# Fitting a minibinder to the helices of an A/B barrel protein

A surface that mixes charges with small hydrophobic groups poses an awkward problem: a binder must cover the nonpolar atoms without stranding a charge away from water or a partner. The site on this target, a stress-response A/B barrel domain-containing protein from Tremellomycetes, was such a surface, with glutamates and lysines set among alanines and valines on its helices. All structures and outcomes described here were computed from models of the interface, and none was measured.

Target sequence: MGKIVHIVLWKLKGPIANHEVAKEAISALYKVPGAEVMKLGPPLLDGRAKGFNWGLYSIFSSAEALQKYAVSEAHVKVVENNVKPNVEDLIAYDFELDE

Starting minibinder, 87 residues: SKLKRIRKDTRELMEKLEEARKYAEKEGSEKAKRRYRELKEAVMRGDLDEAKRLAKLLEEENDNNFNIAIAAINVKAAIIALKKALQ

Predicted starting complex, target first:
Amino acid sequence: MGKIVHIVLWKLKGPIANHEVAKEAISALYKVPGAEVMKLGPPLLDGRAKGFNWGLYSIFSSAEALQKYAVSEAHVKVVENNVKPNVEDLIAYDFELDE
Amino acid sequence: SKLKRIRKDTRELMEKLEEARKYAEKEGSEKAKRRYRELKEAVMRGDLDEAKRLAKLLEEENDNNFNIAIAAINVKAAIIALKKALQ
Repeated sequence: MGKIVHIVLWKLKGPIANHEVAKEAISALYKVPGAEVMKLGPPLLDGRAKGFNWGLYSIFSSAEALQKYAVSEAHVKVVENNVKPNVEDLIAYDFELDE
Repeated sequence: SKLKRIRKDTRELMEKLEEARKYAEKEGSEKAKRRYRELKEAVMRGDLDEAKRLAKLLEEENDNNFNIAIAAINVKAAIIALKKALQ
């Protein structure tokens, strides 16, 4: 019933010179429908980020909305074509937002 | 080598540009088709700063068309890669 916070942290592949291209490619996630909120950004304090250097913060209206987004054709295409080729590792962390 | 990277990045840019052409023709408004032609012309004359600006416009003006917006993003990413290879 409650809203879901969907967080993904990535380690971008390759040297820093490749990261602008990777971030541009990953920005395709903004075009996938389903989230109420979606934001991409770097760590504020990279010394504690353990090598993760790009992140997604998103909110979905329900667990069902998140599931529909996750399996949607648009999402699958963006993950396979724009995300996976540019990342070497990820952490995904979802939790229910209570008011 | 630098030359091999430039050739690879140019080929990739041309492939992404062709995908943008396909979707602009198939699903695009007349404005989207005109914006695509401007983008192609900028790429062909080597004006990569203008090409990047036009790809961003194509993306933003077509935010409600998933295929066109993604194709525009992919052209923009390929332009960035080629610009870096040319540095």

Each variant carried one swap and was compared with the parent, meaning the best design up to that point.

## Along helix 4

The swap K76L replaced a lysine on the binder's fourth helix that lay against target E24 and formed a salt bridge with it. The modelled interaction got weaker. No reliable pose emerged, so the leucine's contacts were unknown. Leucine offers hydrocarbon but cannot pair with a carboxylate, which made the lost charge a plausible cause.

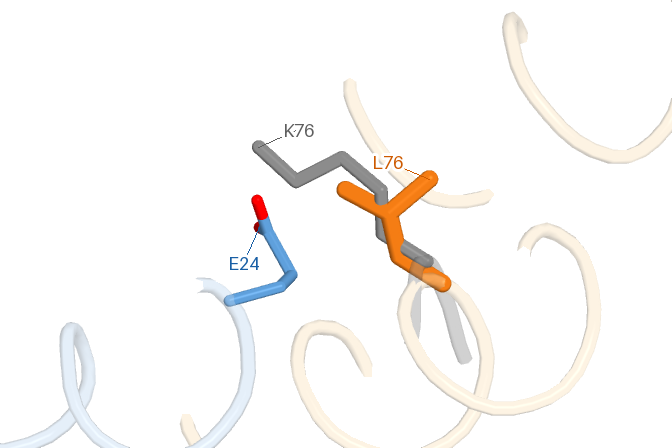
K76L beside target E24, with the old side chain in gray, the new one in orange and the target residue in blue. Here and below, any dashes link polar atoms that lie close in one sampled model; the text goes by what most predictions agree on, which may be fewer bonds.

Binder A69 rested against target K31, and A69E exchanged its methyl group for an acidic side chain. By the model, this variant was less likely to bind, and its placement was uncertain. An acid beside a lysine can look attractive, but target K31 already paired with binder E59 and D63. Another carboxylate may have crowded them or been repelled by them.

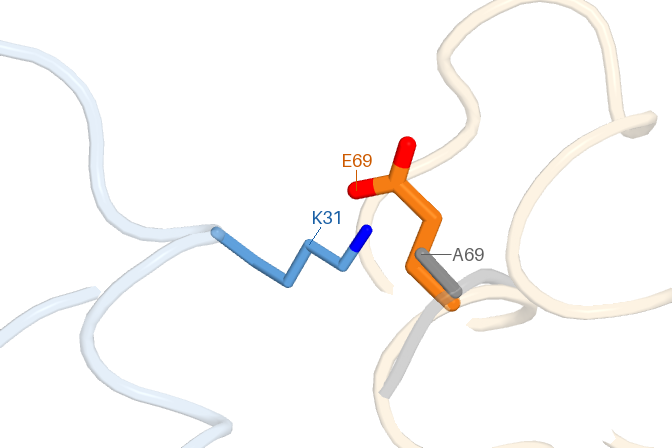
A69E shown with target K31.

N74Q added a methylene to the binder asparagine that hydrogen-bonded to target N82. The result was expected to be a weaker binder. The model could not settle on a pose for it. Hydrogen bonds depend on distance and angle, so the same amide on a longer arm may have missed its partner.

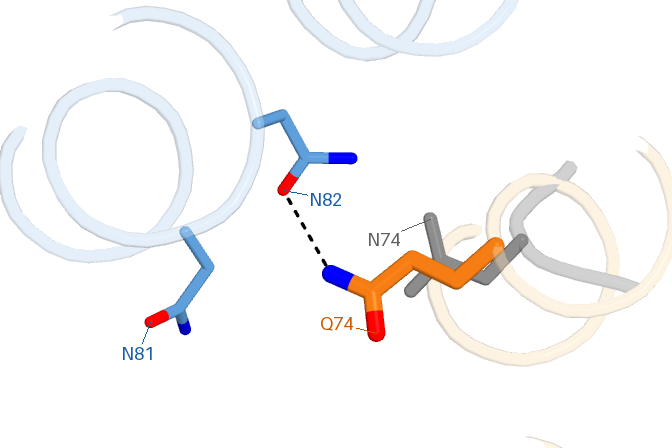
N74Q near target N81 and N82.

Toward the end of the helix, K84I replaced a lysine that touched target A17 and E20 and made a salt bridge with the latter. The modelled interaction became much stronger, and this variant became the parent. The isoleucine only grazed target A17 and V21, so the contacts did not explain so large a gain. Perhaps a compact hydrophobic group suited that nonpolar edge better than a flexible lysine, whose exposed salt bridge may have been worth little.

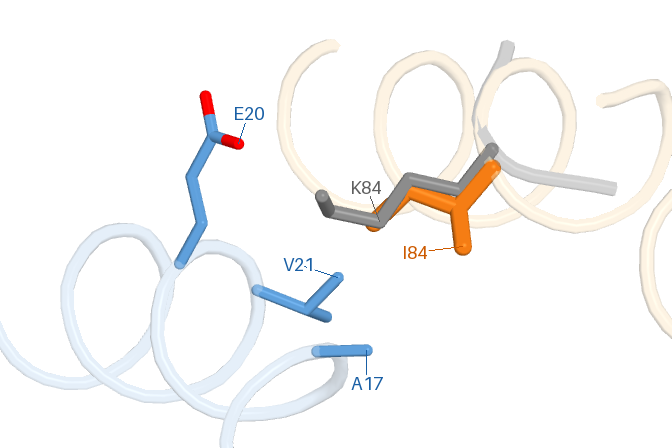
K84I with target A17, E20 and V21.

With I84 now in place, I70E put an acid where the binder's isoleucine had packed against target A28 and K31. Binding became far less likely, by the model. There was no dependable structure to inspect, but the swap probably removed useful nonpolar contact and forced a carboxylate to shed water within the interface.

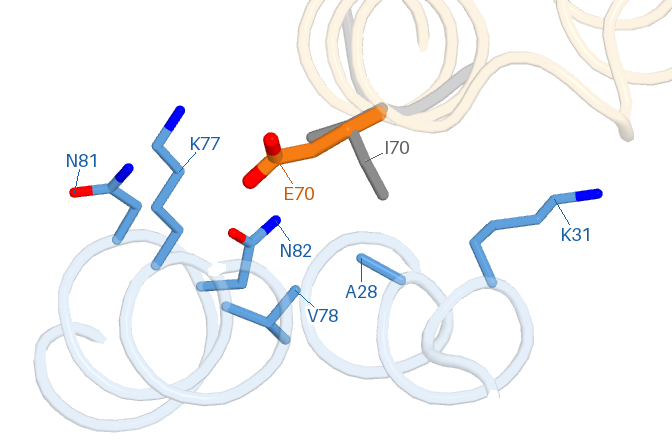
I70E among target A28, K31, K77, V78, N81 and N82.

Binder A77 sat against target E24, and A77H gave it an imidazole ring. This variant was expected to be a much weaker binder. It could not be placed with confidence. The likely difficulty was space, since a spot where alanine already reaches the target leaves little room for a rigid, polar ring.

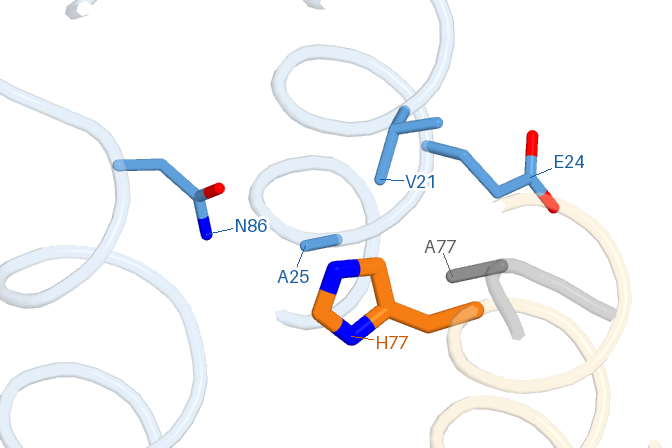
A77H with target V21, E24, A25 and N86.

About a turn farther along, I80N substituted an amide for the isoleucine that lay across target E20, V21 and E24. The computed interaction weakened. Asparagine kept only glancing contact with target V21 and E24. The isoleucine had presumably covered both the valine and the carbon stems of the glutamates, a reminder that charged residues also offer nonpolar surface.

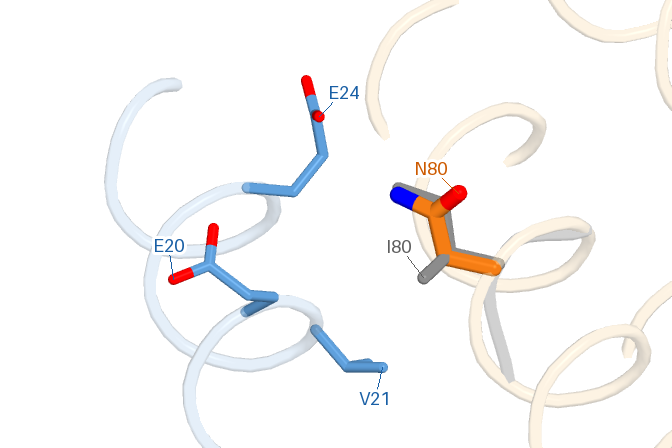
I80N opposite target E20, V21 and E24.

## The charges around target E24 and K31

K76N tried a short, neutral, polar side chain in place of the binder lysine paired with target E24. The model rated this variant far less likely to bind and gave it no trustworthy pose. Asparagine has neither the reach nor the charge of lysine, so polarity alone appeared to be no substitute for the salt bridge.

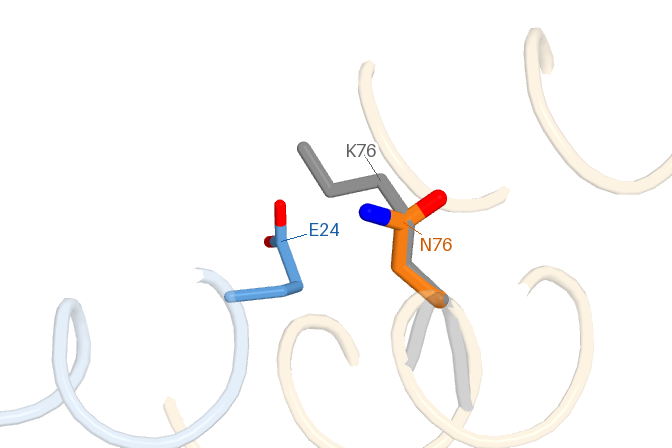
K76N beside target E24, with the variant laid onto the parent's pose.

On binder helix 3, E59 leaned on target K31 and formed a salt bridge with it, while also lying near the like charge of target E24. E59D shortened this side chain by one carbon. The modelled interaction got stronger, and the swap was carried forward alongside K84I. Aspartate gave up the packing but kept the salt bridge, and it no longer sat close to target E24. The shorter acid probably preserved the attraction while easing the repulsion.

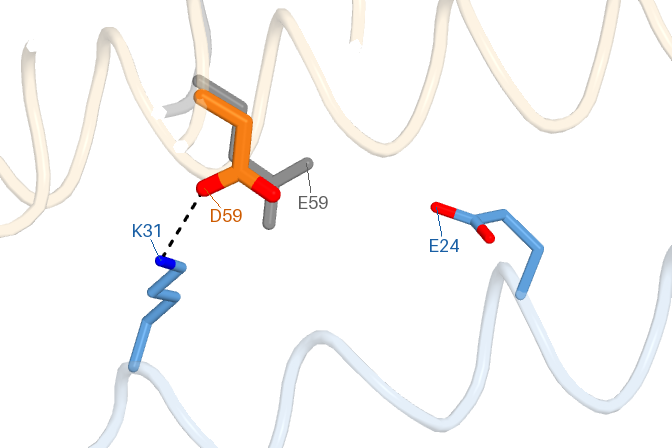
E59D with target E24 and K31.

D59N then turned that aspartate, whose contact was the salt bridge to target K31, into an amide of nearly the same shape. A far weaker binder was predicted. The asparagine made no consistent contact with the target, and the binder shifted its position. Because size had hardly changed, the negative charge seemed to be what anchored this part of helix 3.

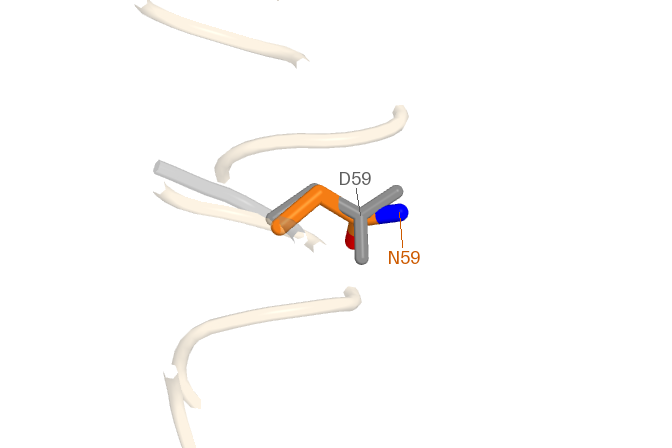
D59N, with the parent binder laid onto the new pose and no target residue near enough to be drawn.

K76Y placed an aromatic ring where the binder's lysine both packed against target E24 and paired with its charge. The modelled interaction weakened sharply. Tyrosine still lay against that glutamate, but without a salt bridge. Elsewhere, binder K56 gained a bridge to target E24, while binder K52 lost one to target E20. Taken with the leucine and asparagine variants, this suggested that position 76 needed its own positive charge, which neither packing nor a rearrangement of nearby lysines replaced.

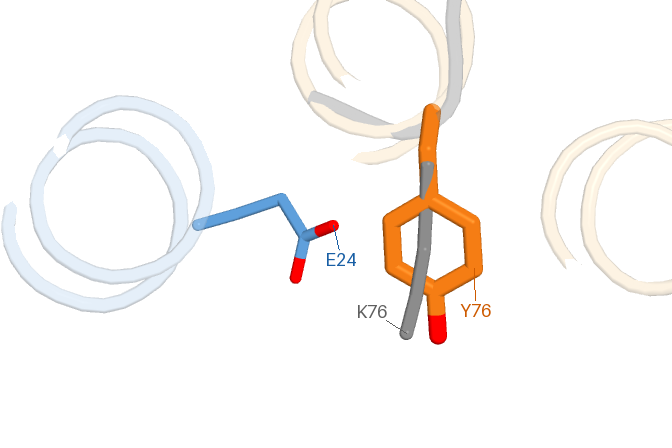
K76Y next to target E24.

## The face toward target A28 and N82

N74Q was tried again, now in a parent carrying E59D/K84I, where the asparagine still hydrogen-bonded to target N82. The variant was much less likely to bind, according to the model. Once more, no clear pose emerged. Losses in two backgrounds supported the inference that the length of this side chain mattered.

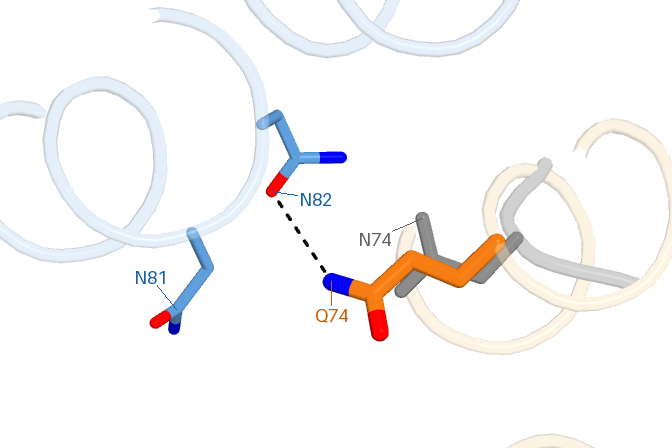
N74Q in the E59D/K84I background, with target N81 and N82.

I70V trimmed one carbon from the binder isoleucine that contacted target A28 and K31. This variant was expected to be a stronger binder, and it took over as the parent. Valine touched the same residues, so the contacts gave no direct explanation. It may have fitted more comfortably while keeping the nonpolar character that glutamate had lacked at this position.

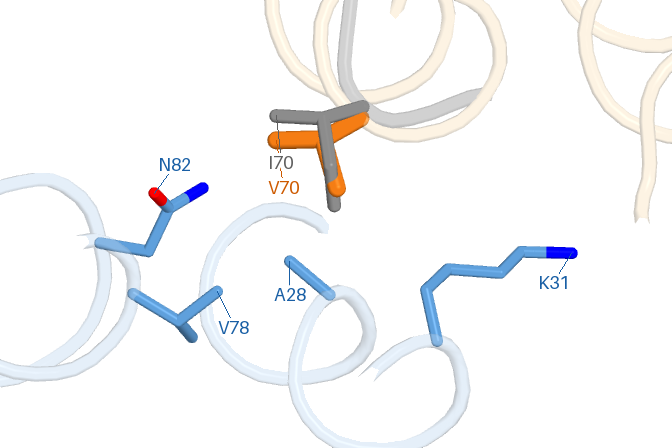
I70V with target A28, K31, V78 and N82.

## Binder positions 77 and 66

In the parent that now included V70, A77Y replaced the alanine against target E24 with tyrosine. The predicted interaction became weaker. The ring reached target V21 and A25 as well as E24, so touching more of the target was not sufficient. Accommodating it may have strained the close approach of the helices.

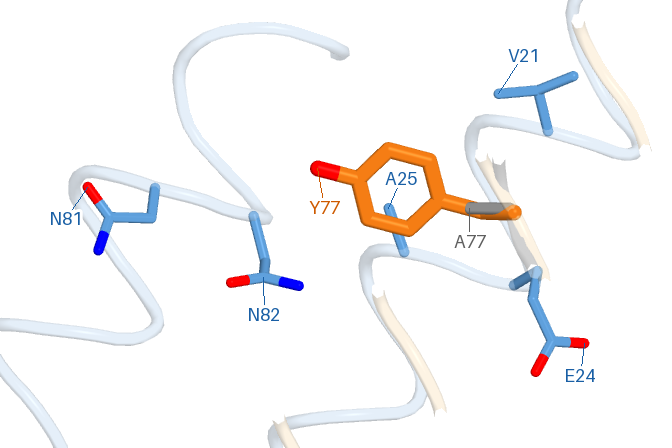
A77Y among target V21, E24, A25, N81 and N82.

Near the start of helix 4, binder F66 nestled against target K31, A74, K77 and V78, and F66W enlarged its ring system. By the model, binding became less likely. Tryptophan kept target K31, A74 and K77 and added E73, but lost V78, which binder V70 now touched instead. The larger ring seemed to sit differently, trading a hydrophobic neighbor for an acidic one.

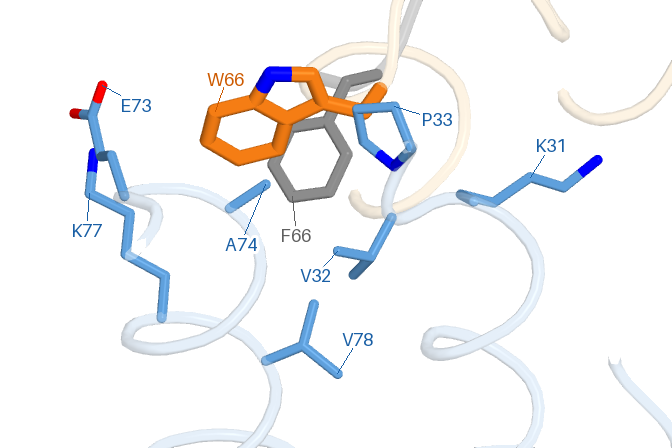
F66W with target K31, V32, P33, E73, A74, K77 and V78.

A77W put an indole on the binder alanine that contacted target E24. The expected result was a much weaker binder. Like tyrosine, tryptophan touched target V21, E24 and A25, but binder I73 also lost its contact with E24, hinting that the ring disturbed neighboring packing. Histidine, tyrosine and tryptophan all pointed to limited room here, although the penalties did not simply follow ring size.

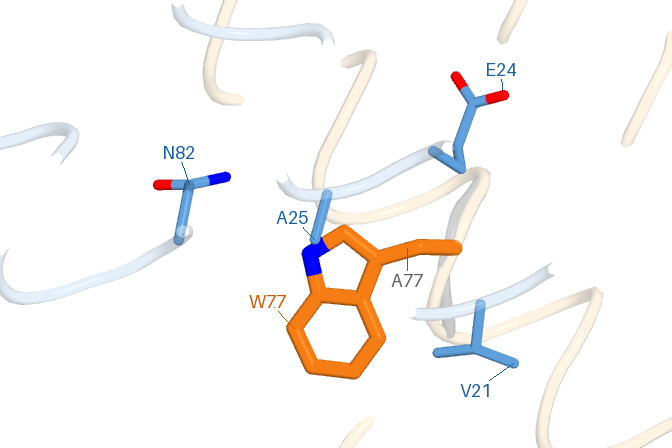
A77W with target V21, E24, A25 and N82.

## The interface as a whole

The best design carried E59D/I70V/K84I. It was expected to be a far stronger binder than the starting design, and its interface was predicted with confidence.

Final sequence: SKLKRIRKDTRELMEKLEEARKYAEKEGSEKAKRRYRELKEAVMRGDLDEAKRLAKLLDEENDNNFNIAVAAINVKAAIIALKIALQ

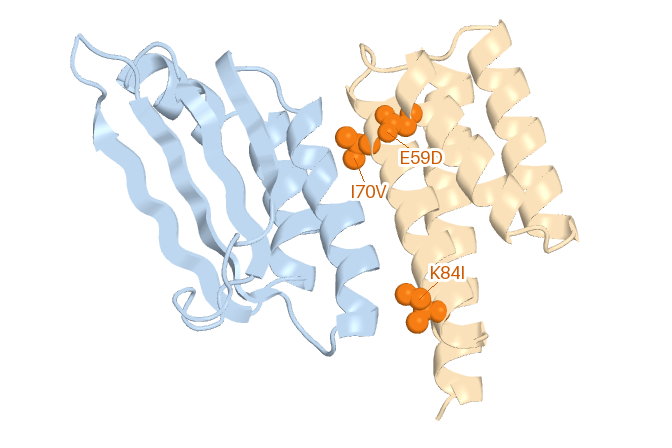
The final complex, with the target in pale blue, the binder in pale orange and the side chains changed by E59D/I70V/K84I as orange spheres.

The predictions favored a nonpolar stripe along binder helix 4, running from F66 through A69, V70, I73, A77, I80 and A81 to I84. It covered target A17, V21, A28, A74 and V78 and lay along the charged side chains between them. Phenylalanine was preferred to tryptophan at binder position 66, valine to isoleucine at 70, and alanine to every ring tried at 77. Isoleucine did better than the polar or charged alternative at both 80 and 84.

Around that stripe, the models favored polar partners of suitable charge and length: a short acid at binder position 59 for target K31, lysine at 76 for target E24, and asparagine at 74 for target N82. Binder K52, D63 and N67 also paired with target E20, K31 and K77, respectively, although no swap tested them, nor binder I73 or A81. The changes to avoid, by these predictions, were acids at binder positions 69 and 70, neutral residues at 59 and 76, a longer amide at 74, a small polar group at 80, and added bulk at 66 or 77.